Chorismate mutase converts chorismate to prephenate on the way to phenylalanine and tyrosine. The target here is a version from Alphaproteobacteria, possibly a single domain of the enzyme.

Target sequence: MVVKCLNLGEVRDNIDRLDRQIVPLLAERAGYVRQAAGFKQTKAAVVDQARIEAIVLKVRHMAMEESCDPDVIERIYRSMIDAFIIFESKEWMHIHDAKE

The starting design is a helical minibinder of 93 residues: SRNERIREFLRLLIDSFRQYLLKEVKKKTKAESISMLNWFVKLAKGLIRRILEEIVDDEKILEKIFGEMKGELGKLYKDVMKEIEKVAKEKGE

Co-folded model of the target and the binder:
Amino acid sequence: MVVKCLNLGEVRDNIDRLDRQIVPLLAERAGYVRQAAGFKQTKAAVVDQARIEAIVLKVRHMAMEESCDPDVIERIYRSMIDAFIIFESKEWMHIHDAKE
Amino acid sequence: SRNERIREFLRLLIDSFRQYLLKEVKKKTKAESISMLNWFVKLAKGLIRRILEEIVDDEKILEKIFGEMKGELGKLYKDVMKEIEKVAKEKGE
């Protein structure tokens, strides 16, 4: 629920409150991305593009339900997923280097 | 070797892209498929570059592997374009 703010300070306070919620969720998501890298030793796909596009479609629908611009949410999610793929690639290389 | 494992990772990534695109072109018009392909290859090239920058320290090795992966993306482009033309012909588009 978006509250009516009286000034920029109140806006910043609400954004800071939201960031304190968002960062822990992203950290938890990163933990599962790390686990995914471990499971991909024998699979052809390190990154499942069909899954990525399904996620984007899903979050676009969620954005519409929240009366939020789905294009904005999609751009955020694609950037986030790119960052996690890079993170996952480093974890994948770490795992496979250790097997050497 | 480590460099061969990097190539393996990137080839697996590109194969995932190929398989997704080949499936999607069956669901789209010719124009939609070409737009998707062009957009996707551009994004994939950037992602592959960023991955290499994170995991390859030697600039000469990085540029060599990136060049190889650009070649693989070129092959992907041709494969998907061939499928686009095939599907369009079957649909009378």
């Amino acid at each position: 629920m978006v509250v009516k703010c009286l000034n920029l300070g109140e806006v910043r306070d609400n954004i800071d409150r939201l960031d304190r919620q968002i960062v822990p969720l992203l950290a938890e998501r990163a933990g599962y991305v790390r686990q995914a890298a471990g499971f991909k030793q024998t699979k052809a796909a390190v990154v499942d593009q069909a899954r990525i596009e399904a996620i984007v479609l899903k979050v676009r629908h969620m954005a519409m339900e929240e009366s939020c611009d789905p294009d904005v949410i999609e751009r955020i999610y694609r950037s986030m997923i790119d960052a996690f793929i890079i993170f996952e690639s480093k974890e994948w290389m770490h795992i496979h280097d250790a097997k050497e | 070797s480590r460099n061969e494992r990097i190539r393996e990772f990137l080839r697996l990534l590109i194969d995932s892209f190929r398989q997704y695109l080949l499936k999607e072109v069956k669901k789209k018009t010719k124009a939609e498929s070409i737009s998707m392909l062009n957009w996707f290859v551009k994004l994939a090239k950037g992602l592959i570059r960023r991955i290499l920058e994170e995991i390859v320290d030697d600039e000469k090795i990085l540029e060599k592997i990136f060049g190889e992966m650009k070649g693989e993306l070129g092959k992907l482009y041709k494969d998907v374009m061939k499928e686009i033309e095939k599907v369009a012909k079957e649909k009378g588009e």

The site on the target includes a loop from T42 to D48, the helix that follows it from Q49, and a helical stretch from R78 to D97. Every structure and outcome below is computed rather than measured, with binding judged from models of the complex. Each candidate is made from, and compared with, the best design so far, called the reference.

## Candidate 1: R2N+S16Q+I51L

Binder residues R2 and S16 sit in helix 1, and I51 in helix 2. The starting design has no reliable placement on the target, so their contacts are unknown. Could R2N+S16Q+I51L give the binder a tighter hold?

Prediction: No, a looser hold. The placement stays uncertain, and no single substitution can be blamed.

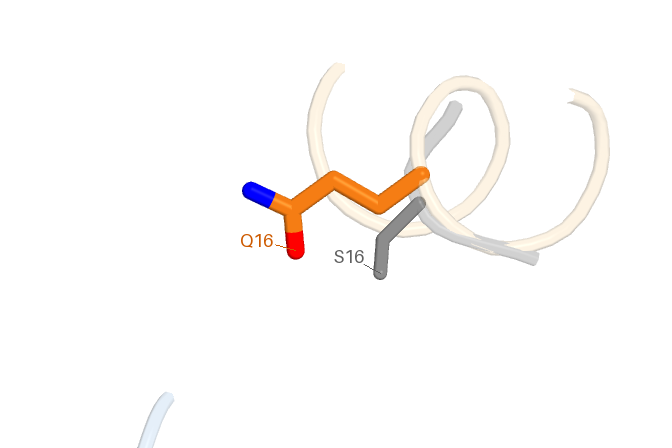
S16Q, with the old binder laid onto the new pose, the old side chain gray and the new one orange; target residues, blue in close-ups, are too distant to appear. Here and below, any dashes link polar atoms that lie close in one sampled model; only those that persist from model to model count as bonds in the text.

## Candidate 2: L12Y

The binder's L12, in helix 1 and with no known partner, becomes a larger aromatic residue. What's the binding verdict on L12Y?

Prediction: Unfavorable, with weaker binding expected. Neither model is dependable enough to say why.

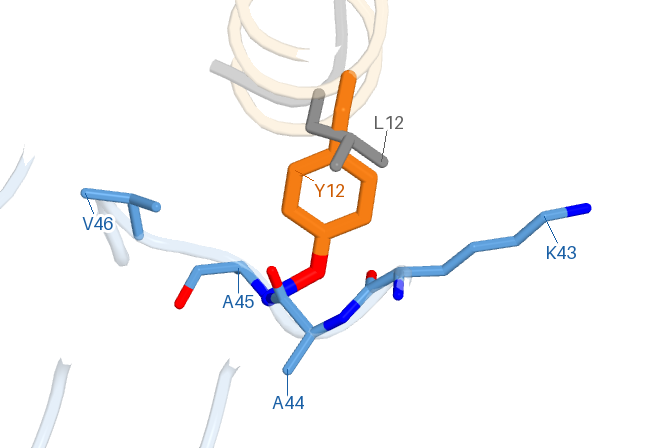
L12Y beside target residues K43, A44, A45 and V46.

## Candidate 3: I6E

Also in helix 1, I6, whose contacts are likewise unknown, takes on a negative charge. How does I6E affect the bound state?

Prediction: The modelled bound state is destabilised. Losing a hydrophobic side chain may matter, but there is no trustworthy pose to check that against.

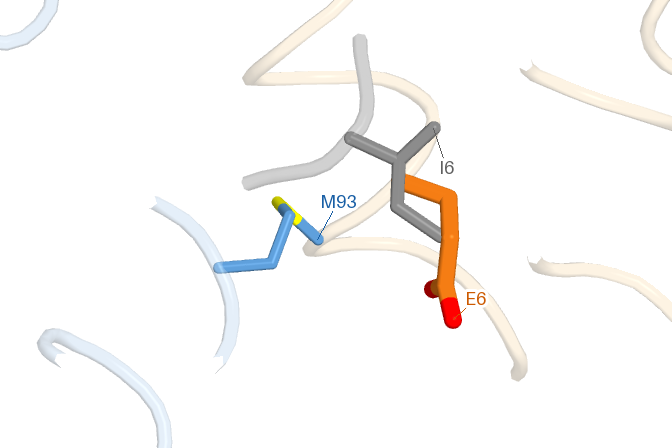
I6E with the target's M93.

## Candidate 4: Y20A

Farther along helix 1, the ring of Y20, another residue without established contacts, is cut away. Does Y20A give better affinity than the reference has?

Prediction: No, poorer computed affinity. The complex is too uncertain to explain it, and the starting design remains the reference.

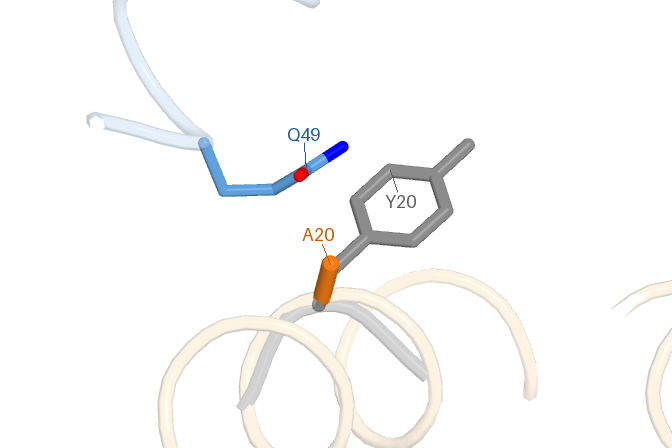
Y20A near the target's Q49, with the old binder laid onto the new pose.

## Candidate 5: F17I

In helix 1, F17 has no assignable partner either, and here becomes a smaller, branched hydrophobic residue. Is F17I worth pursuing for binding?

Prediction: Yes, it is expected to bind better. The binder now adopts a well-defined pose, with I17 against the target's Q49. Isoleucine may fit where the ring was too bulky. F17I is carried forward.

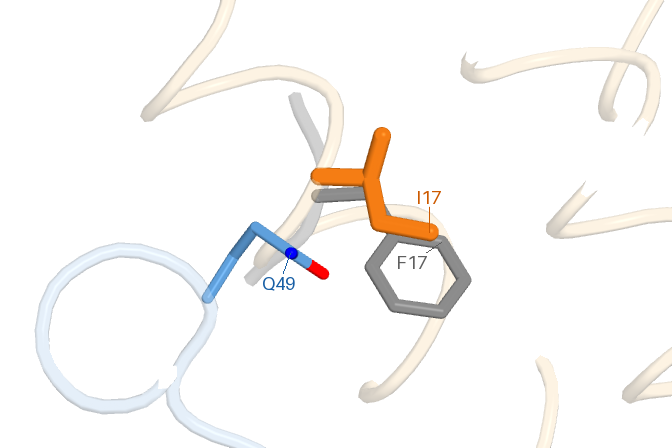
F17I next to the target's Q49.

## Candidate 6: L13M

The binder's L13, one helical turn from I17, rests on V47 in the target loop. Could L13M tighten the hold?

Prediction: No, the modelled hold is far looser. The pose becomes uncertain again. Methionine is still hydrophobic, so its extra length or flexibility may be the problem.

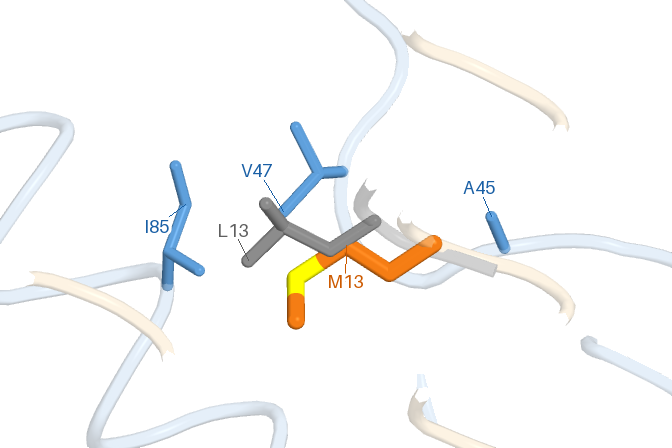
L13M among target residues A45, V47 and I85.

## Candidate 7: I51T

On the binder's helix 2, I51 lies against the target's I86. What's the verdict on I51T, which keeps the branching in a smaller, polar side chain?

Prediction: Unfavorable, with much weaker binding expected. No reliable pose remains. A hydroxyl is probably a poor replacement for hydrocarbon on this nonpolar patch.

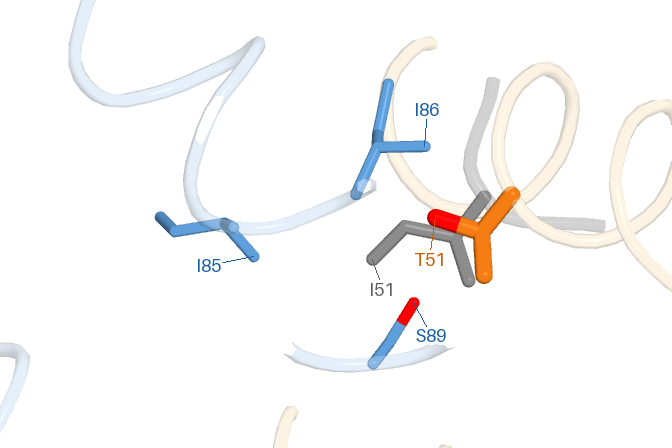
I51T with the target's I85, I86 and S89.

## Candidate 8: F9L

From helix 1, the binder's F9 reaches both V46 in the target loop and S89 in the helical stretch. What does F9L do to the bound state?

Prediction: The computed bound state is stabilised. L9 keeps V46 and exchanges S89 for the target's W92 and M93. Elsewhere, binder L12 gains target A45, while binder I55 loses M93. The smaller leucine may let helix 1 settle more comfortably against these hydrophobic residues. F9L joins the reference.

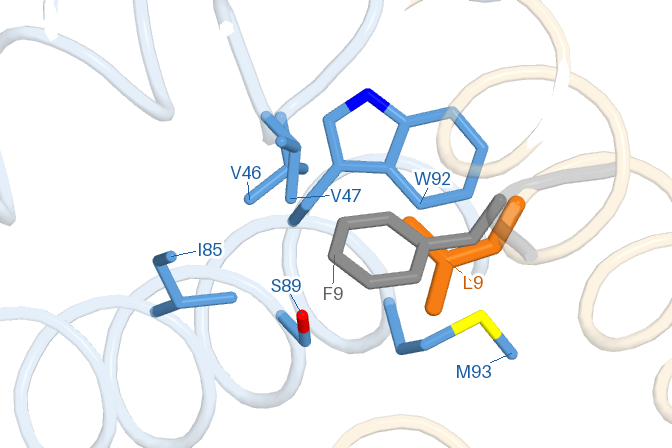
F9L surrounded by target residues V46, V47, I85, S89, W92 and M93.

## Candidate 9: E54D

The binder's E54, in helix 2, touches the target's I86 and K90 and forms a salt bridge with the lysine. Does E54D improve on the reference's affinity?

Prediction: No, the predicted affinity is far poorer. The binder loses its clear placement. Aspartate keeps the charge but is one carbon shorter and less favorable in helices, so lost reach or helix stability could be responsible.

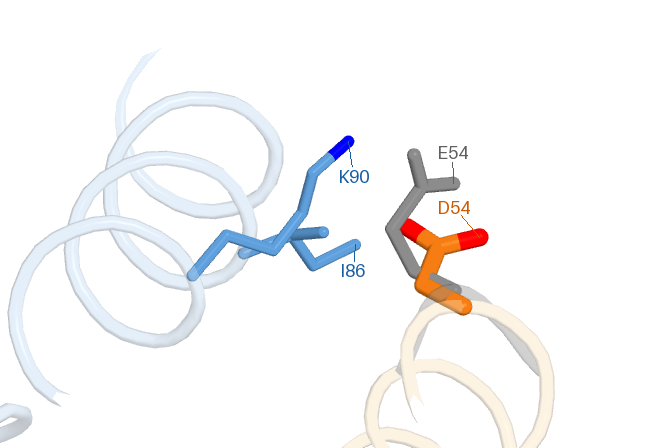
E54D beside the target's I86 and K90.

## Candidate 10: S16F+Y20H+I55E

In helix 1, binder S16 hydrogen bonds to the target backbone at V47 and Q49, and Y20 covers the target's Q49, A50 and E53. In helix 2, I55 leans on target K90. Is S16F+Y20H+I55E worth pursuing?

Prediction: No, it is expected to bind worse. The binder takes a different pose: F16 meets the target's V47, A50, R51 and A54, H20 meets K58, and E55 has no lasting partner. Phenylalanine cannot make serine's side-chain hydrogen bonds, which may contribute, though the three effects cannot be separated.

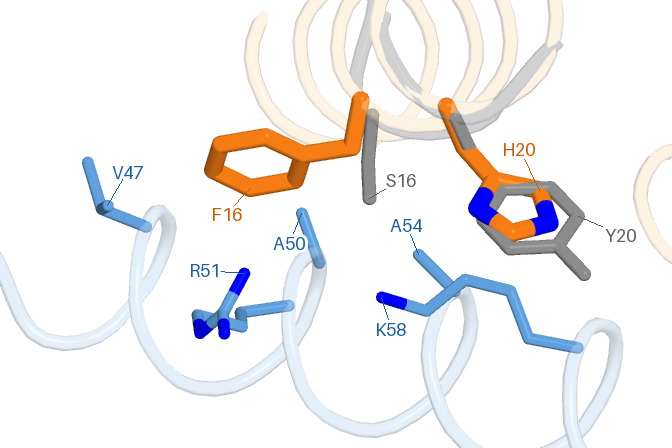
S16F and Y20H with target residues V47, A50, R51, A54 and K58, the old binder laid onto the new pose.

## Candidate 11: F40H

The binder's F40, in helix 2, sits against the target's Q49 and E53. Could the more polar ring of F40H give a tighter hold?

Prediction: No, the modelled hold stays similar. H40 only grazes the same residues, suggesting that close packing here contributes little. The reference is unchanged.

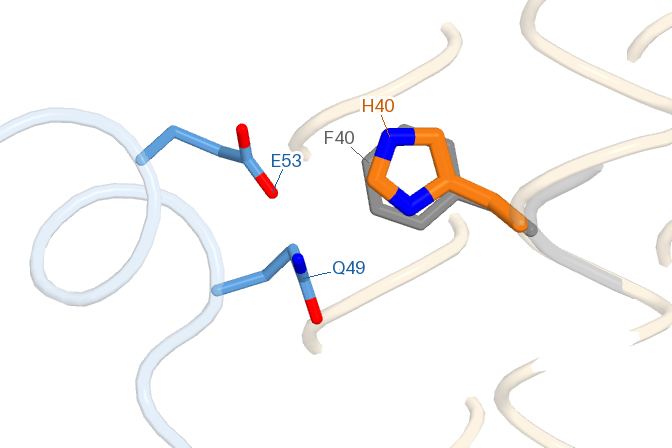
F40H near the target's Q49 and E53.

## Candidate 12: L43K

L43, also in the binder's helix 2, makes no consistent contact with the target. What's the binding verdict on L43K?

Prediction: Favorable, with stronger binding expected. The new lysine has no steady partner either, and binder L12 loses contact with the target's own K43, so the contacts do not explain the gain. A charged residue may simply suit this position better than a greasy one. L43K is kept.

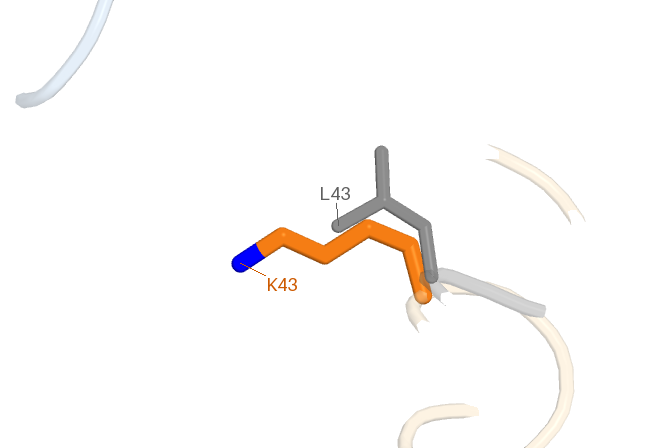
L43K, with no target residue near enough to draw.

## Candidate 13: S16Y+I17N+L47V

Binder S16 hydrogen bonds to the backbone of target V47 and Q49, and its neighbour I17 touches Q49. On helix 2, L47 contacts the target's D82, I85 and I86. How does S16Y+I17N+L47V affect the bound state?

Prediction: The modelled bound state is strongly destabilised. No dependable pose survives. Crowding at 16, polarity at 17 and shorter reach at 47 are all plausible causes, but none is isolated.

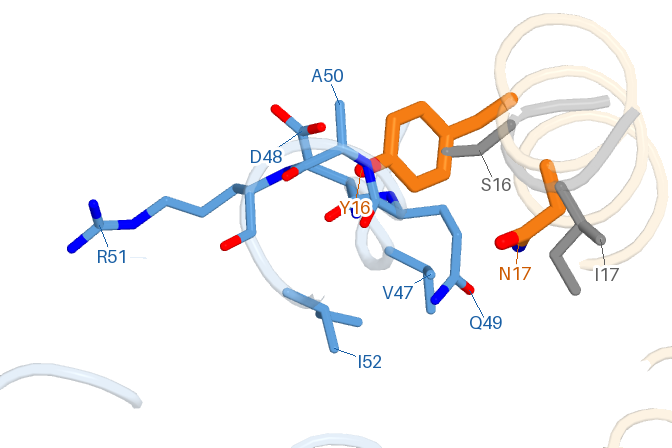
S16Y and I17N with target residues V47 through I52, the variant laid onto the earlier design's pose.

## Candidate 14: L13A+S16N+F40H

Binder L13 rests on target V47, S16 bonds to the backbone of V47 and Q49, and F40 lies against Q49 and E53. Does L13A+S16N+F40H give better affinity than the reference has?

Prediction: Yes, better computed affinity. A13 still touches V47, and H40 retains Q49. N16 keeps the backbone hydrogen bonds and adds packing against V47 and D48. Binder I17 shifts from Q49 to V47, and binder R5 gains the target's E100.

F40H alone made little difference in an earlier reference, so the gain may come from how A13 and N16 fit the loop, though neither is tested alone. All three substitutions are carried forward.

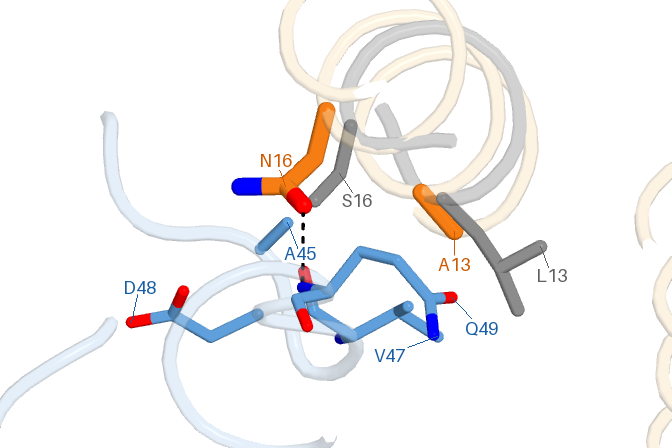
S16N and L13A beside target residues A45, V47, D48 and Q49.

## Candidate 15: W39Y

The binder's W39, in helix 2, lies against the target's R78. Is the smaller aromatic side chain of W39Y worth pursuing?

Prediction: Not for binding, which is expected to stay about the same. Y39 only brushes R78, so this contact probably carries little weight. The reference keeps its tryptophan.

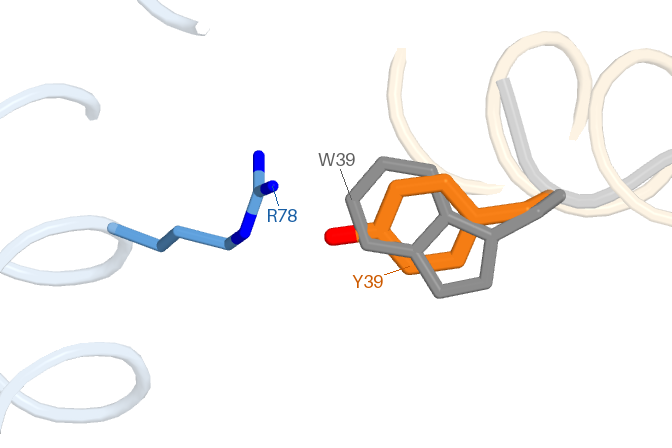
W39Y with the target's R78.

## Candidate 16: L9M

In the current reference, binder L9 contacts the target's V46, S89 and W92. Could L9M give a tighter hold?

Prediction: No, the computed hold stays similar. M9 meets the same residues, while binder R5 loses the target's M93. This spot seems to accept either aliphatic side chain more readily than the original ring. L9 stays.

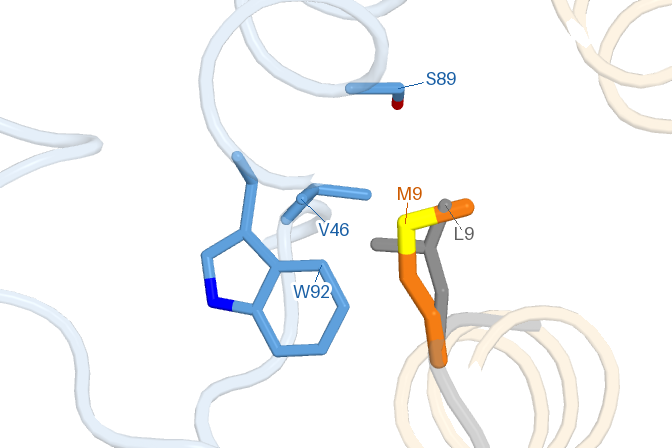
L9M among target residues V46, S89 and W92.

## What this target wants from a binder

The best design is candidate 14, which carries F9L+L13A+S16N+F17I+F40H+L43K relative to the start. It is predicted to bind far better than the starting design, with a confidently modelled interface.

Final sequence: SRNERIRELLRLAIDNIRQYLLKEVKKKTKAESISMLNWHVKKAKGLIRRILEEIVDDEKILEKIFGEMKGELGKLYKDVMKEIEKVAKEKGE

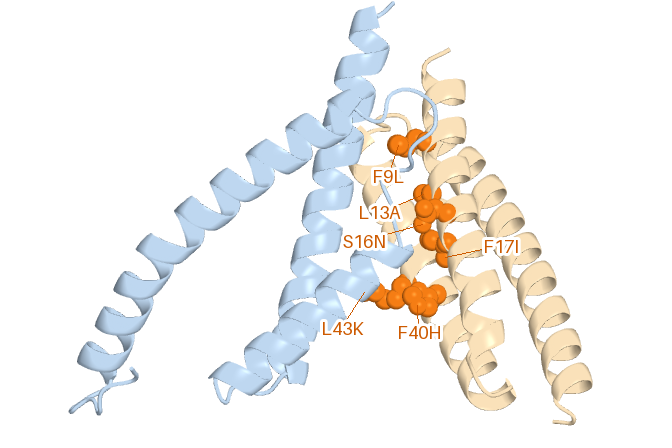
The whole final complex, with the target pale blue, the binder pale orange and side chains that differ from the start as orange spheres.

Along the target loop, the predictions favor modestly sized side chains on binder helix 1. Leucine or methionine at 9 spans the target's V46 and W92, L12 covers A45, and A13 and I17 meet V47. Position 16 suits a compact polar residue that can hydrogen bond to the target backbone, asparagine in the best design. Beyond it, Y20 lies across the target's Q49, A50 and E53.

On the target's helical stretch, the predictions favor hydrophobic packing bordered by complementary charges. Binder L47 and I51 cover the patch around target I86, while I6 and I55 meet M93. Binder E54 pairs with K90, R2 with D97, and R5 with D97 and E100. In the final model, binder K43 also forms a salt bridge with target D82. Binder positions 39 and 40 appear more forgiving.

The models argue against single substitutions that put methionine at 13, tyrosine at 12, glutamate at 6 or alanine at 20, and against phenylalanine at 9 or 17. Aromatic residues at 16 are suspect too, though they appear only in combinations. Even small changes deserve caution, since L13M, I51T and E54D each bring a large predicted loss of binding.